The binder covered a surface of the bacterial endolytic peptidoglycan transglycosylase RlpA made largely of loops, with contributions from strands and a short stretch of helix. This surface mixed aromatic and aliphatic side chains with acidic and basic ones.

Target sequence: MAPLVKQLDSEPPAKPDSSKVVKVLTGEASYYADSLHGRRTASGELYDKNKLTAAHRTLPFGTRARVTYLKTGKSVEVVINDRGPYHKKRIIDLSRKAAKKIGLIRAGHGKVKVEILE

The starting design was a helical minibinder of 81 residues: QYDYEDVANTILNLGRGGLPKTQIRNFIEEQGLTDKDLKKVIKVLKELRKDAKKDGDIELYKLVKKHLKIVIKEYKRVKAQ

The two are predicted to dock like this:
């Protein structure tokens, strides 16, 4: 038998229901200007407006977070791959796709809850 | 018309892979920012630099100082046109 393909059984925890919320933050979110698409983020990855990513000033890159827009009650999971935002009231800048999923695009910014997942 | 805190935040994200002057100039052109707009962005960046210094945020202070210098130069260029 060929080496066991580490597949299927260990692949995408399509639903990490066992994820723990280890910290909850609240504050303002906004999203990247489209002109930043393709620019290098602080992690070295390119910002892709079509991926579910976000910027935070101090969270480690690769951190998973669930962002809830309080106005709509909608949530999205993102991966931290960038630094910023640099506005005192803002705690997170979302990719355009993430902002769209929670209904933030029209408002441009708004209050969110950010749940850090482990 | 513009949210100048958002414009300033975007500018501070430019140049991470190098070429901050080029990226900031291109952004200014793409957005159609006038000298009057840039004057307001400079005001926001100066306040952010002041706050970063007061808060002891050395990394933010250095970042803002670097980008502010570029934006001031761009303001002078655009105003002279």
């Amino acid at each position: 038998m060929a080496p066991l393909v580490k597949q299927l059984d260990s692949e995408p925890p399509a639903k990490p229901d066992s994820s723990k919320v280890v910290k909850v933050l609240t504050g303002e979110a906004s999203y990247y200007a489209d002109s930043l698409h393709g620019r290098r983020t602080a992690s070295g990855e390119l910002y892709d407006k079509n991926k579910l990513t976000a910027a935070h000033r101090t969270l480690p890159f690769g951190t998973r977070a669930r962002v809830t827009y309080l106005k709509t009650g909608k949530s999205v999971e993102v991966v931290i791959n960038d630094r910023g935002p640099y506005h005192k009231k803002r705690i997170i800048d979302l990719s355009r796709k993430a902002a769209k999923k929670i209904g933030l695009i029209r408002a441009g910014h708004g209050k969110v809850k950010v749940e850090i997942l482990e | 018309q513009y949210d100048y805190e958002d414009v300033a935040n975007t500018i501070l994200n430019l140049g991470r892979g190098g070429l901050p002057k080029t990226q900031i100039r291109n952004f200014i052109e793409e957005q159609g920012l006038t000298d009057k707009d840039l004057k307001k962005v400079i005001k926001v960046l100066k306040e952010l630099r002041k706050d970063a210094k007061k808060d002891g945020d050395i990394e933010l202070y250095k970042l803002v100082k670097k980008h502010l210098k570029i934006v001031i130069k761009e303001y002078k260029r655009v105003k002279a046109q």

Its first helix and the following loop lay against target L36 and the target loop running from D82 to K88, while its other three helices made further contacts. All structures and binding changes described here were computed from models of the interface, and none was measured.

## Variant 1: D51Y

Binder D51, in helix 3, lay against target K88 and formed a salt bridge with it. Applied to the starting design, D51Y was predicted to be detrimental to binding and was not kept. The tyrosine could not be placed reliably, but losing the charge pair was a plausible cause.

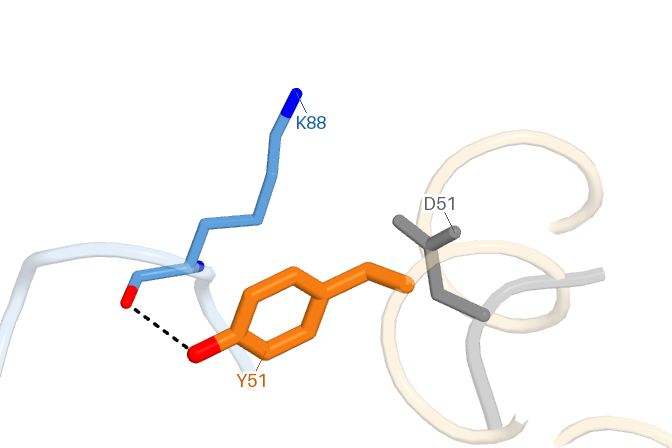
D51Y beside target K88, with the old side chain in gray, the new one in orange and the target in blue. Each close-up shows one of several predicted models, with close polar atoms joined by dashes; the description keeps to bonds found in a majority of the models.

## Variant 2: N13F

Binder N13, in helix 1, touched target L36. The N13F variant was predicted to bind far better and became the best design so far. The ring contacted target Y32, L36, A55, G84, P85 and Y86, and binder R16 gained a hydrogen bond to the backbone of target R83. Phenylalanine probably filled a pocket that the short asparagine had left mostly empty.

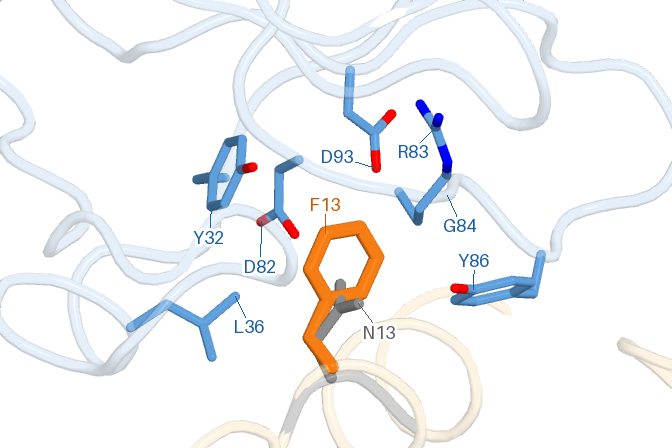
N13F among target Y32, L36, G84, Y86 and neighbouring residues.

## Variant 3: L14E

Binder L14, in the loop after helix 1, rested against target L36 and R39. With L14E, the modelled complex was far less stable, and the edit was dropped. The glutamate's position was uncertain. Burying a charge against target L36 may have cost more than any attraction to R39 could repay.

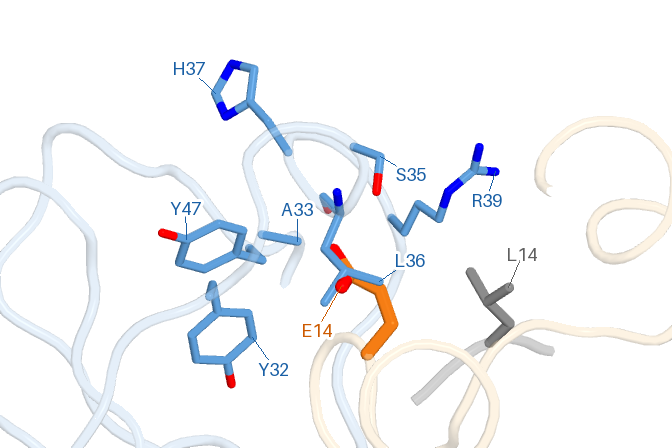
L14E laid onto the earlier design's pose, near target Y32, L36 and R39.

## Variant 4: E5D

Binder E5, in helix 1, touched target H87 and hydrogen-bonded to it. Shortening it through E5D left predicted binding about as it was, so glutamate stayed. Aspartate kept the contact without the hydrogen bond, suggesting that this bond was dispensable as long as the negative charge remained.

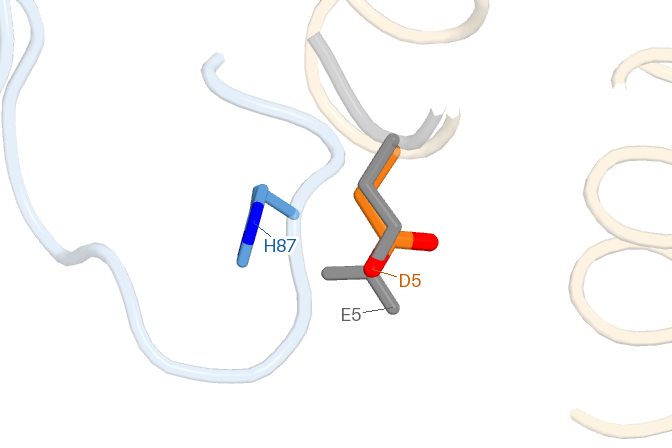
E5D next to target H87.

## Variant 5: E5T

E5T replaced the same glutamate, the partner of target H87, with a small neutral residue. The edit was predicted to be highly detrimental and was set aside. Threonine still touched H87, but binder N9 lost its hydrogen bond to target D93, and binder T10 and F13 lost contact with target L36 and A55, respectively. New contacts from N9 to target Y86 and from F13 to target R39 apparently did not compensate. Removing the charge may have shifted helix 1.

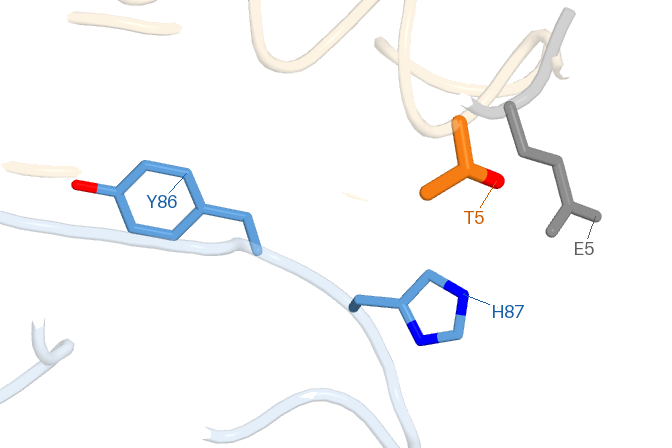
E5T with target Y86 and H87.

## Variant 6: N26E

Binder N26, in helix 2, had no consistent contact with the target. The N26E variant bound better in the model and was carried forward, so the best design so far became N13F/N26E. The glutamate formed a salt bridge with target R39, and binder Q23 also came to rest against that arginine. The gain probably came from giving an unused position a complementary charge.

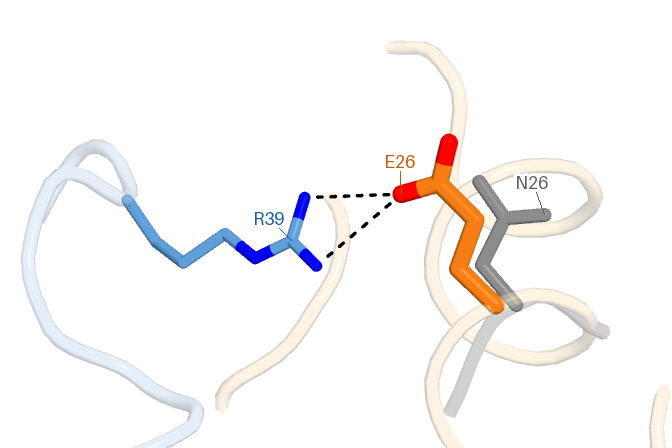
N26E and target R39.

## Variant 7: F13W

Binder F13 now contacted target Y32, L36, A55, D82, G84, P85 and Y86. Once the binder acquired F13W, the complex was predicted to be far less stable, and phenylalanine was retained. Tryptophan touched target Y32, L36 and R39 and hydrogen-bonded to D82, but no longer reached A55 or G84 through Y86. Binder R16 also lost contact with target T41. The larger, rigid ring was probably too bulky to sit in the same pocket.

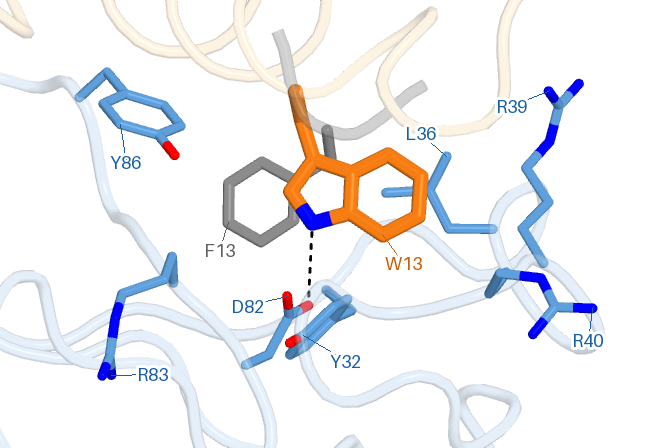
F13W among target Y32, L36, R39, D82 and Y86.

## Variant 8: F27S

Binder F27, in helix 2, lay against target S35. F27S greatly weakened predicted binding and was discarded. Serine made no lasting target contact, and binder F13 lost its contacts with target A55, P85 and Y86, although binder D3 and E5 gained contacts with target H87 and K88, respectively. The ring at position 27 may have helped hold the binder in an orientation that seated helix 1.

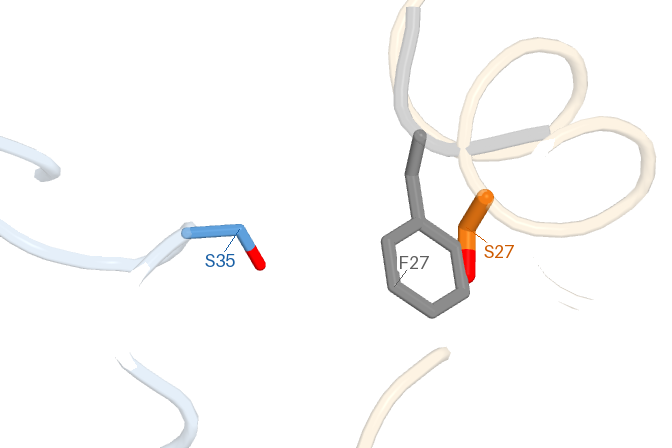
F27S beside target S35.

## Variant 9: T10Y

Binder T10, in helix 1, touched target L36. In this binder, T10Y was predicted to be very harmful to binding and was not adopted. No dependable placement emerged for the tyrosine, so crowding of a space suited to a small residue remained only a possible explanation.

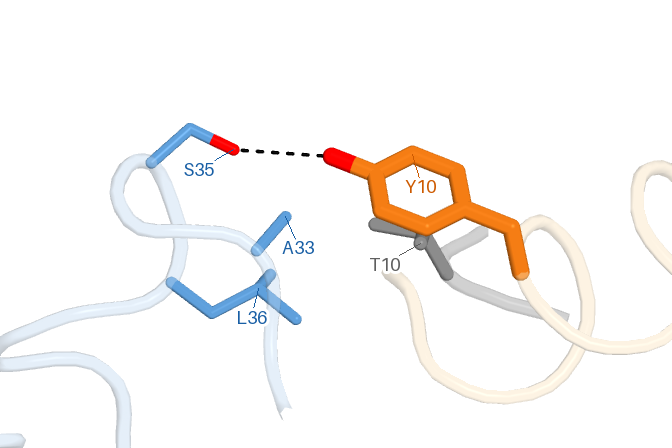
T10Y near target A33, S35 and L36.

## Variant 10: Q31G

Binder Q31, in helix 2, made no persistent target contact. The Q31G variant was computed to bind far worse and was dropped. Glycine made no such contact either, but binder T10 lost target L36, and binder F13 lost target A55 and G84. Binder D3 and E5 gained hydrogen bonds to target H87 and the K88 backbone, respectively. Because glycine favors helices poorly, a loosened helix 2 may have disturbed the interface indirectly.

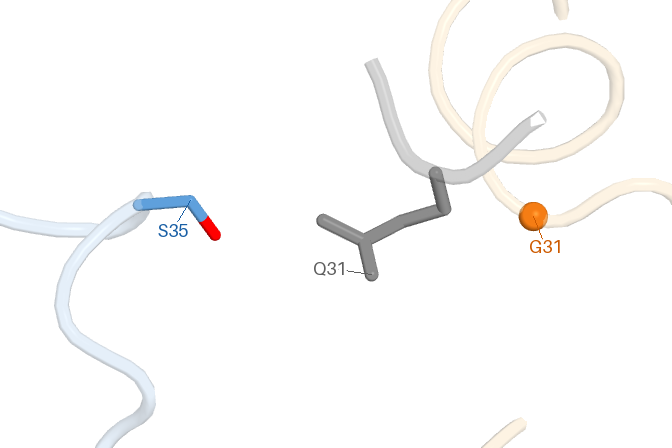
Q31G with target S35.

## Variant 11: R16S

Binder R16, in the loop after helix 1, touched target T41 and A42, formed a salt bridge with D82, and hydrogen-bonded to Y86 and the R83 backbone. With R16S, the complex was expected to be far less stable, so arginine stayed. Serine only grazed target R40, T41 and A42, and presumably lacked both the reach and the charge to sustain that network.

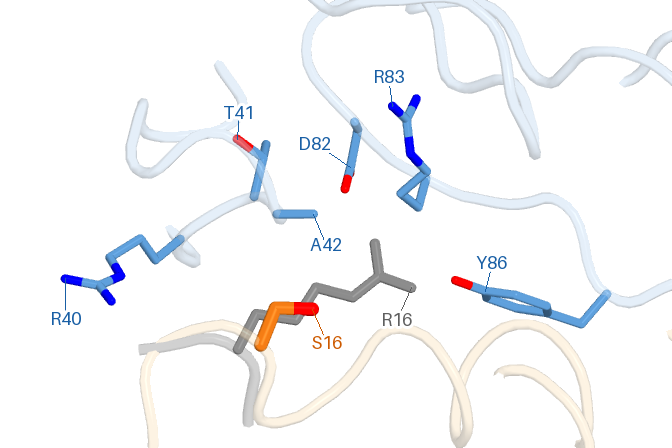
R16S among target T41, A42, D82, R83 and Y86.

## Variant 12: F27Q

F27Q put a polar amide in place of the binder ring that rested on target S35. Its predicted effect was to weaken binding greatly, and it was rejected. Glutamine did hydrogen-bond to S35. Together with the serine result, this suggested that the position needed hydrophobic bulk more than a polar partner for the target.

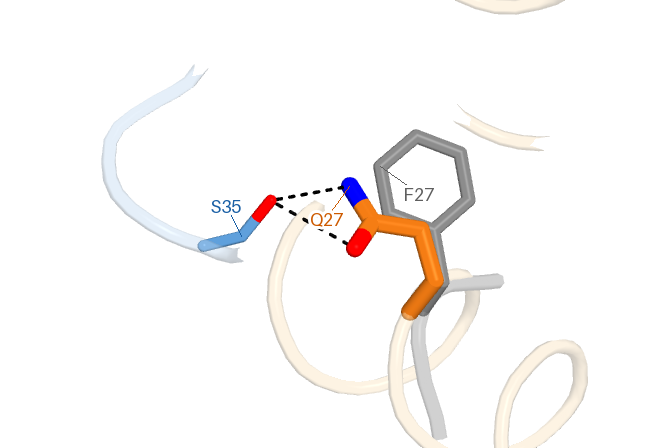
F27Q next to target S35.

## Variant 13: E5Y

E5Y exchanged the binder glutamate that hydrogen-bonded to target H87 for an aromatic residue. Applied to the best design so far, it was predicted to be detrimental and was not kept. Tyrosine lay against H87 without the hydrogen bond, and ring contact seemed an incomplete substitute for an acidic group.

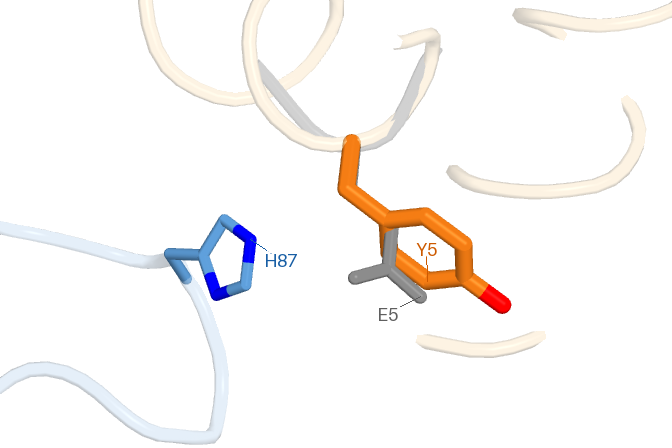
E5Y beside target H87.

## Variant 14: D57E

Binder D57, in a loop, formed a salt bridge with target R57. The D57E variant was predicted to bind far worse and was discarded. Glutamate kept the salt bridge, so the contacts did not explain the loss.

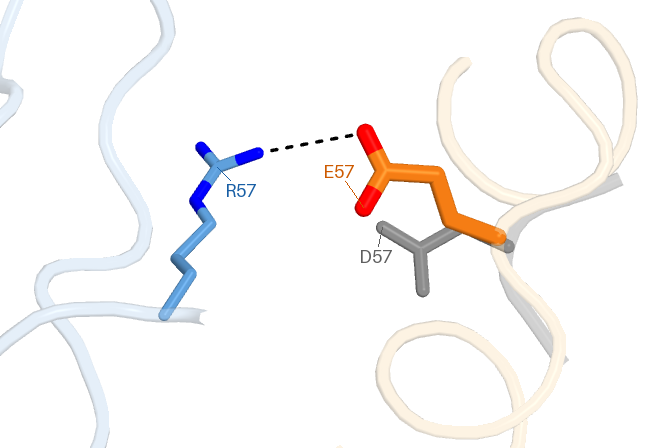
Binder edit D57E with target R57.

## Variant 15: E5R

E5R reversed the charge of the binder residue paired with target H87. The resulting complex was modelled as far less stable, and glutamate was retained. Arginine touched H87 without a hydrogen bond, while binder R16 lost its contact with target T41 and its hydrogen bond to target Y86. A positive charge was probably ill suited to a region bearing target K88 and R90, consistent with only aspartate having matched glutamate here.

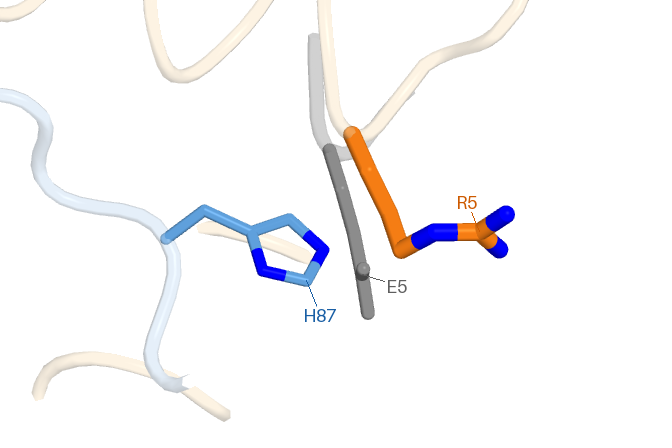
E5R and target H87.

## Variant 16: N9L

Binder N9, in helix 1, touched target P85 and hydrogen-bonded to D93 and the Y86 backbone. N9L sharply weakened computed binding and was dropped. The leucine could not be positioned with confidence. Although similar in size to asparagine, its side chain cannot form hydrogen bonds, which likely left those target groups without a partner.

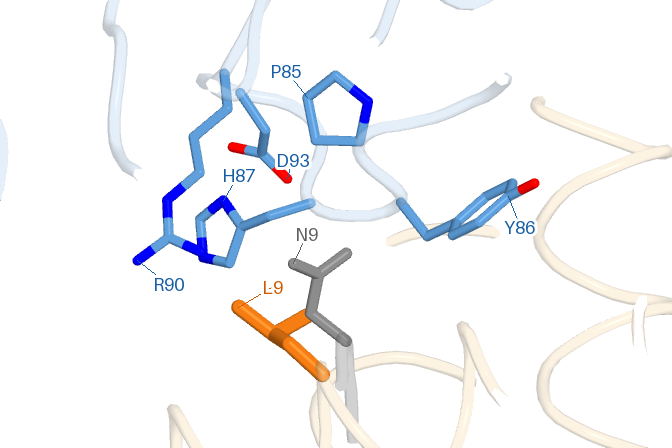
N9L among target P85, Y86, H87, R90 and D93.

## Variant 17: L60E

Binder L60, in helix 4, lay against target Y86. L60E was predicted to be strongly detrimental and was not carried forward. The glutamate's placement was unresolved. A charge probably fitted poorly in the nonpolar patch that binder L12, L60 and L63 presented to the tyrosine ring.

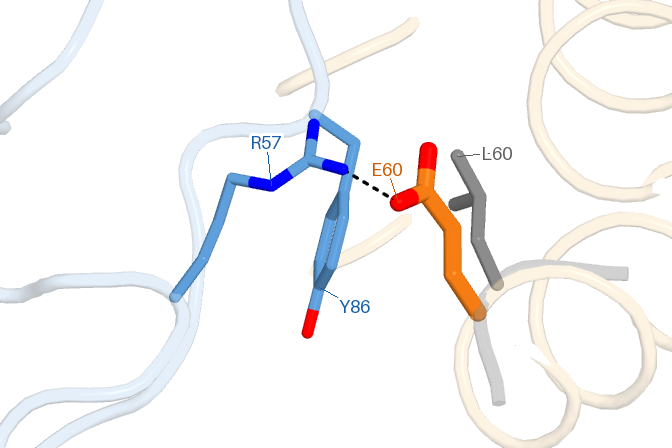
L60E near target R57 and Y86.

## Variant 18: F13K

Binder F13 occupied the pocket lined by target Y32, L36, A55, D82 and G84 through Y86. The F13K variant was predicted to bind better and was kept. Lysine retained the contacts with target Y32 and L36, gave up the others, and formed a salt bridge with target D93. Its flexible carbon chain probably supplied some of the ring's packing, while its amine reached an acid with which phenylalanine could not pair.

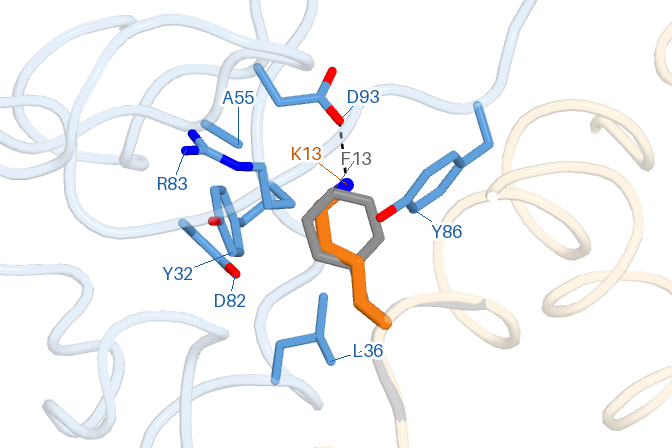
F13K among target Y32, L36, D82, Y86 and D93.

## The resulting interface

The best design overall carried N13K/N26E and was predicted to bind far better than the start.

Final sequence: QYDYEDVANTILKLGRGGLPKTQIREFIEEQGLTDKDLKKVIKVLKELRKDAKKDGDIELYKLVKKHLKIVIKEYKRVKAQ

Its interface was modelled with confidence. Alongside the two edited residues, binder E30 formed a salt bridge with target R39, and binder D6 kept its salt bridge with target R90.

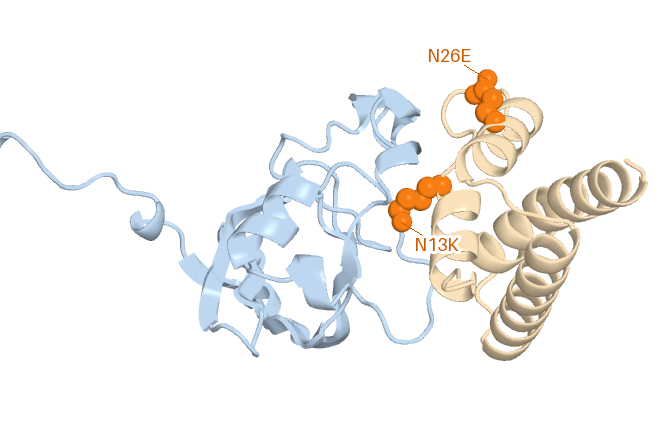
The whole final complex, with the target in pale blue, the binder in pale orange and the side chains changed by N13K/N26E as orange spheres.

The predictions favored an interface centred on binder helix 1 and the following loop. Position 13 needed enough reach to pack against target Y32 and L36, and did best as a lysine that also paired with D93. Around it, the preferred residues were a hydrogen-bonding asparagine at 9, a small threonine at 10 and an arginine at 16 for target D82. Hydrophobic side chains were favored at binder 14, 27 and 60, against target L36, S35 and Y86, respectively. Acids were favored at binder 5, 26, 51 and 57, facing target H87, R39, K88 and R57, with either acid serving at 5 but aspartate preferred at 57.

The predictions argued against acids at 14 or 60, polar replacements at 27, tyrosine at 10, tryptophan at 13, and removing the charge at 5, 16 or 51. They also disfavored glycine at 31 in helix 2, even though that position made no steady contact with RlpA.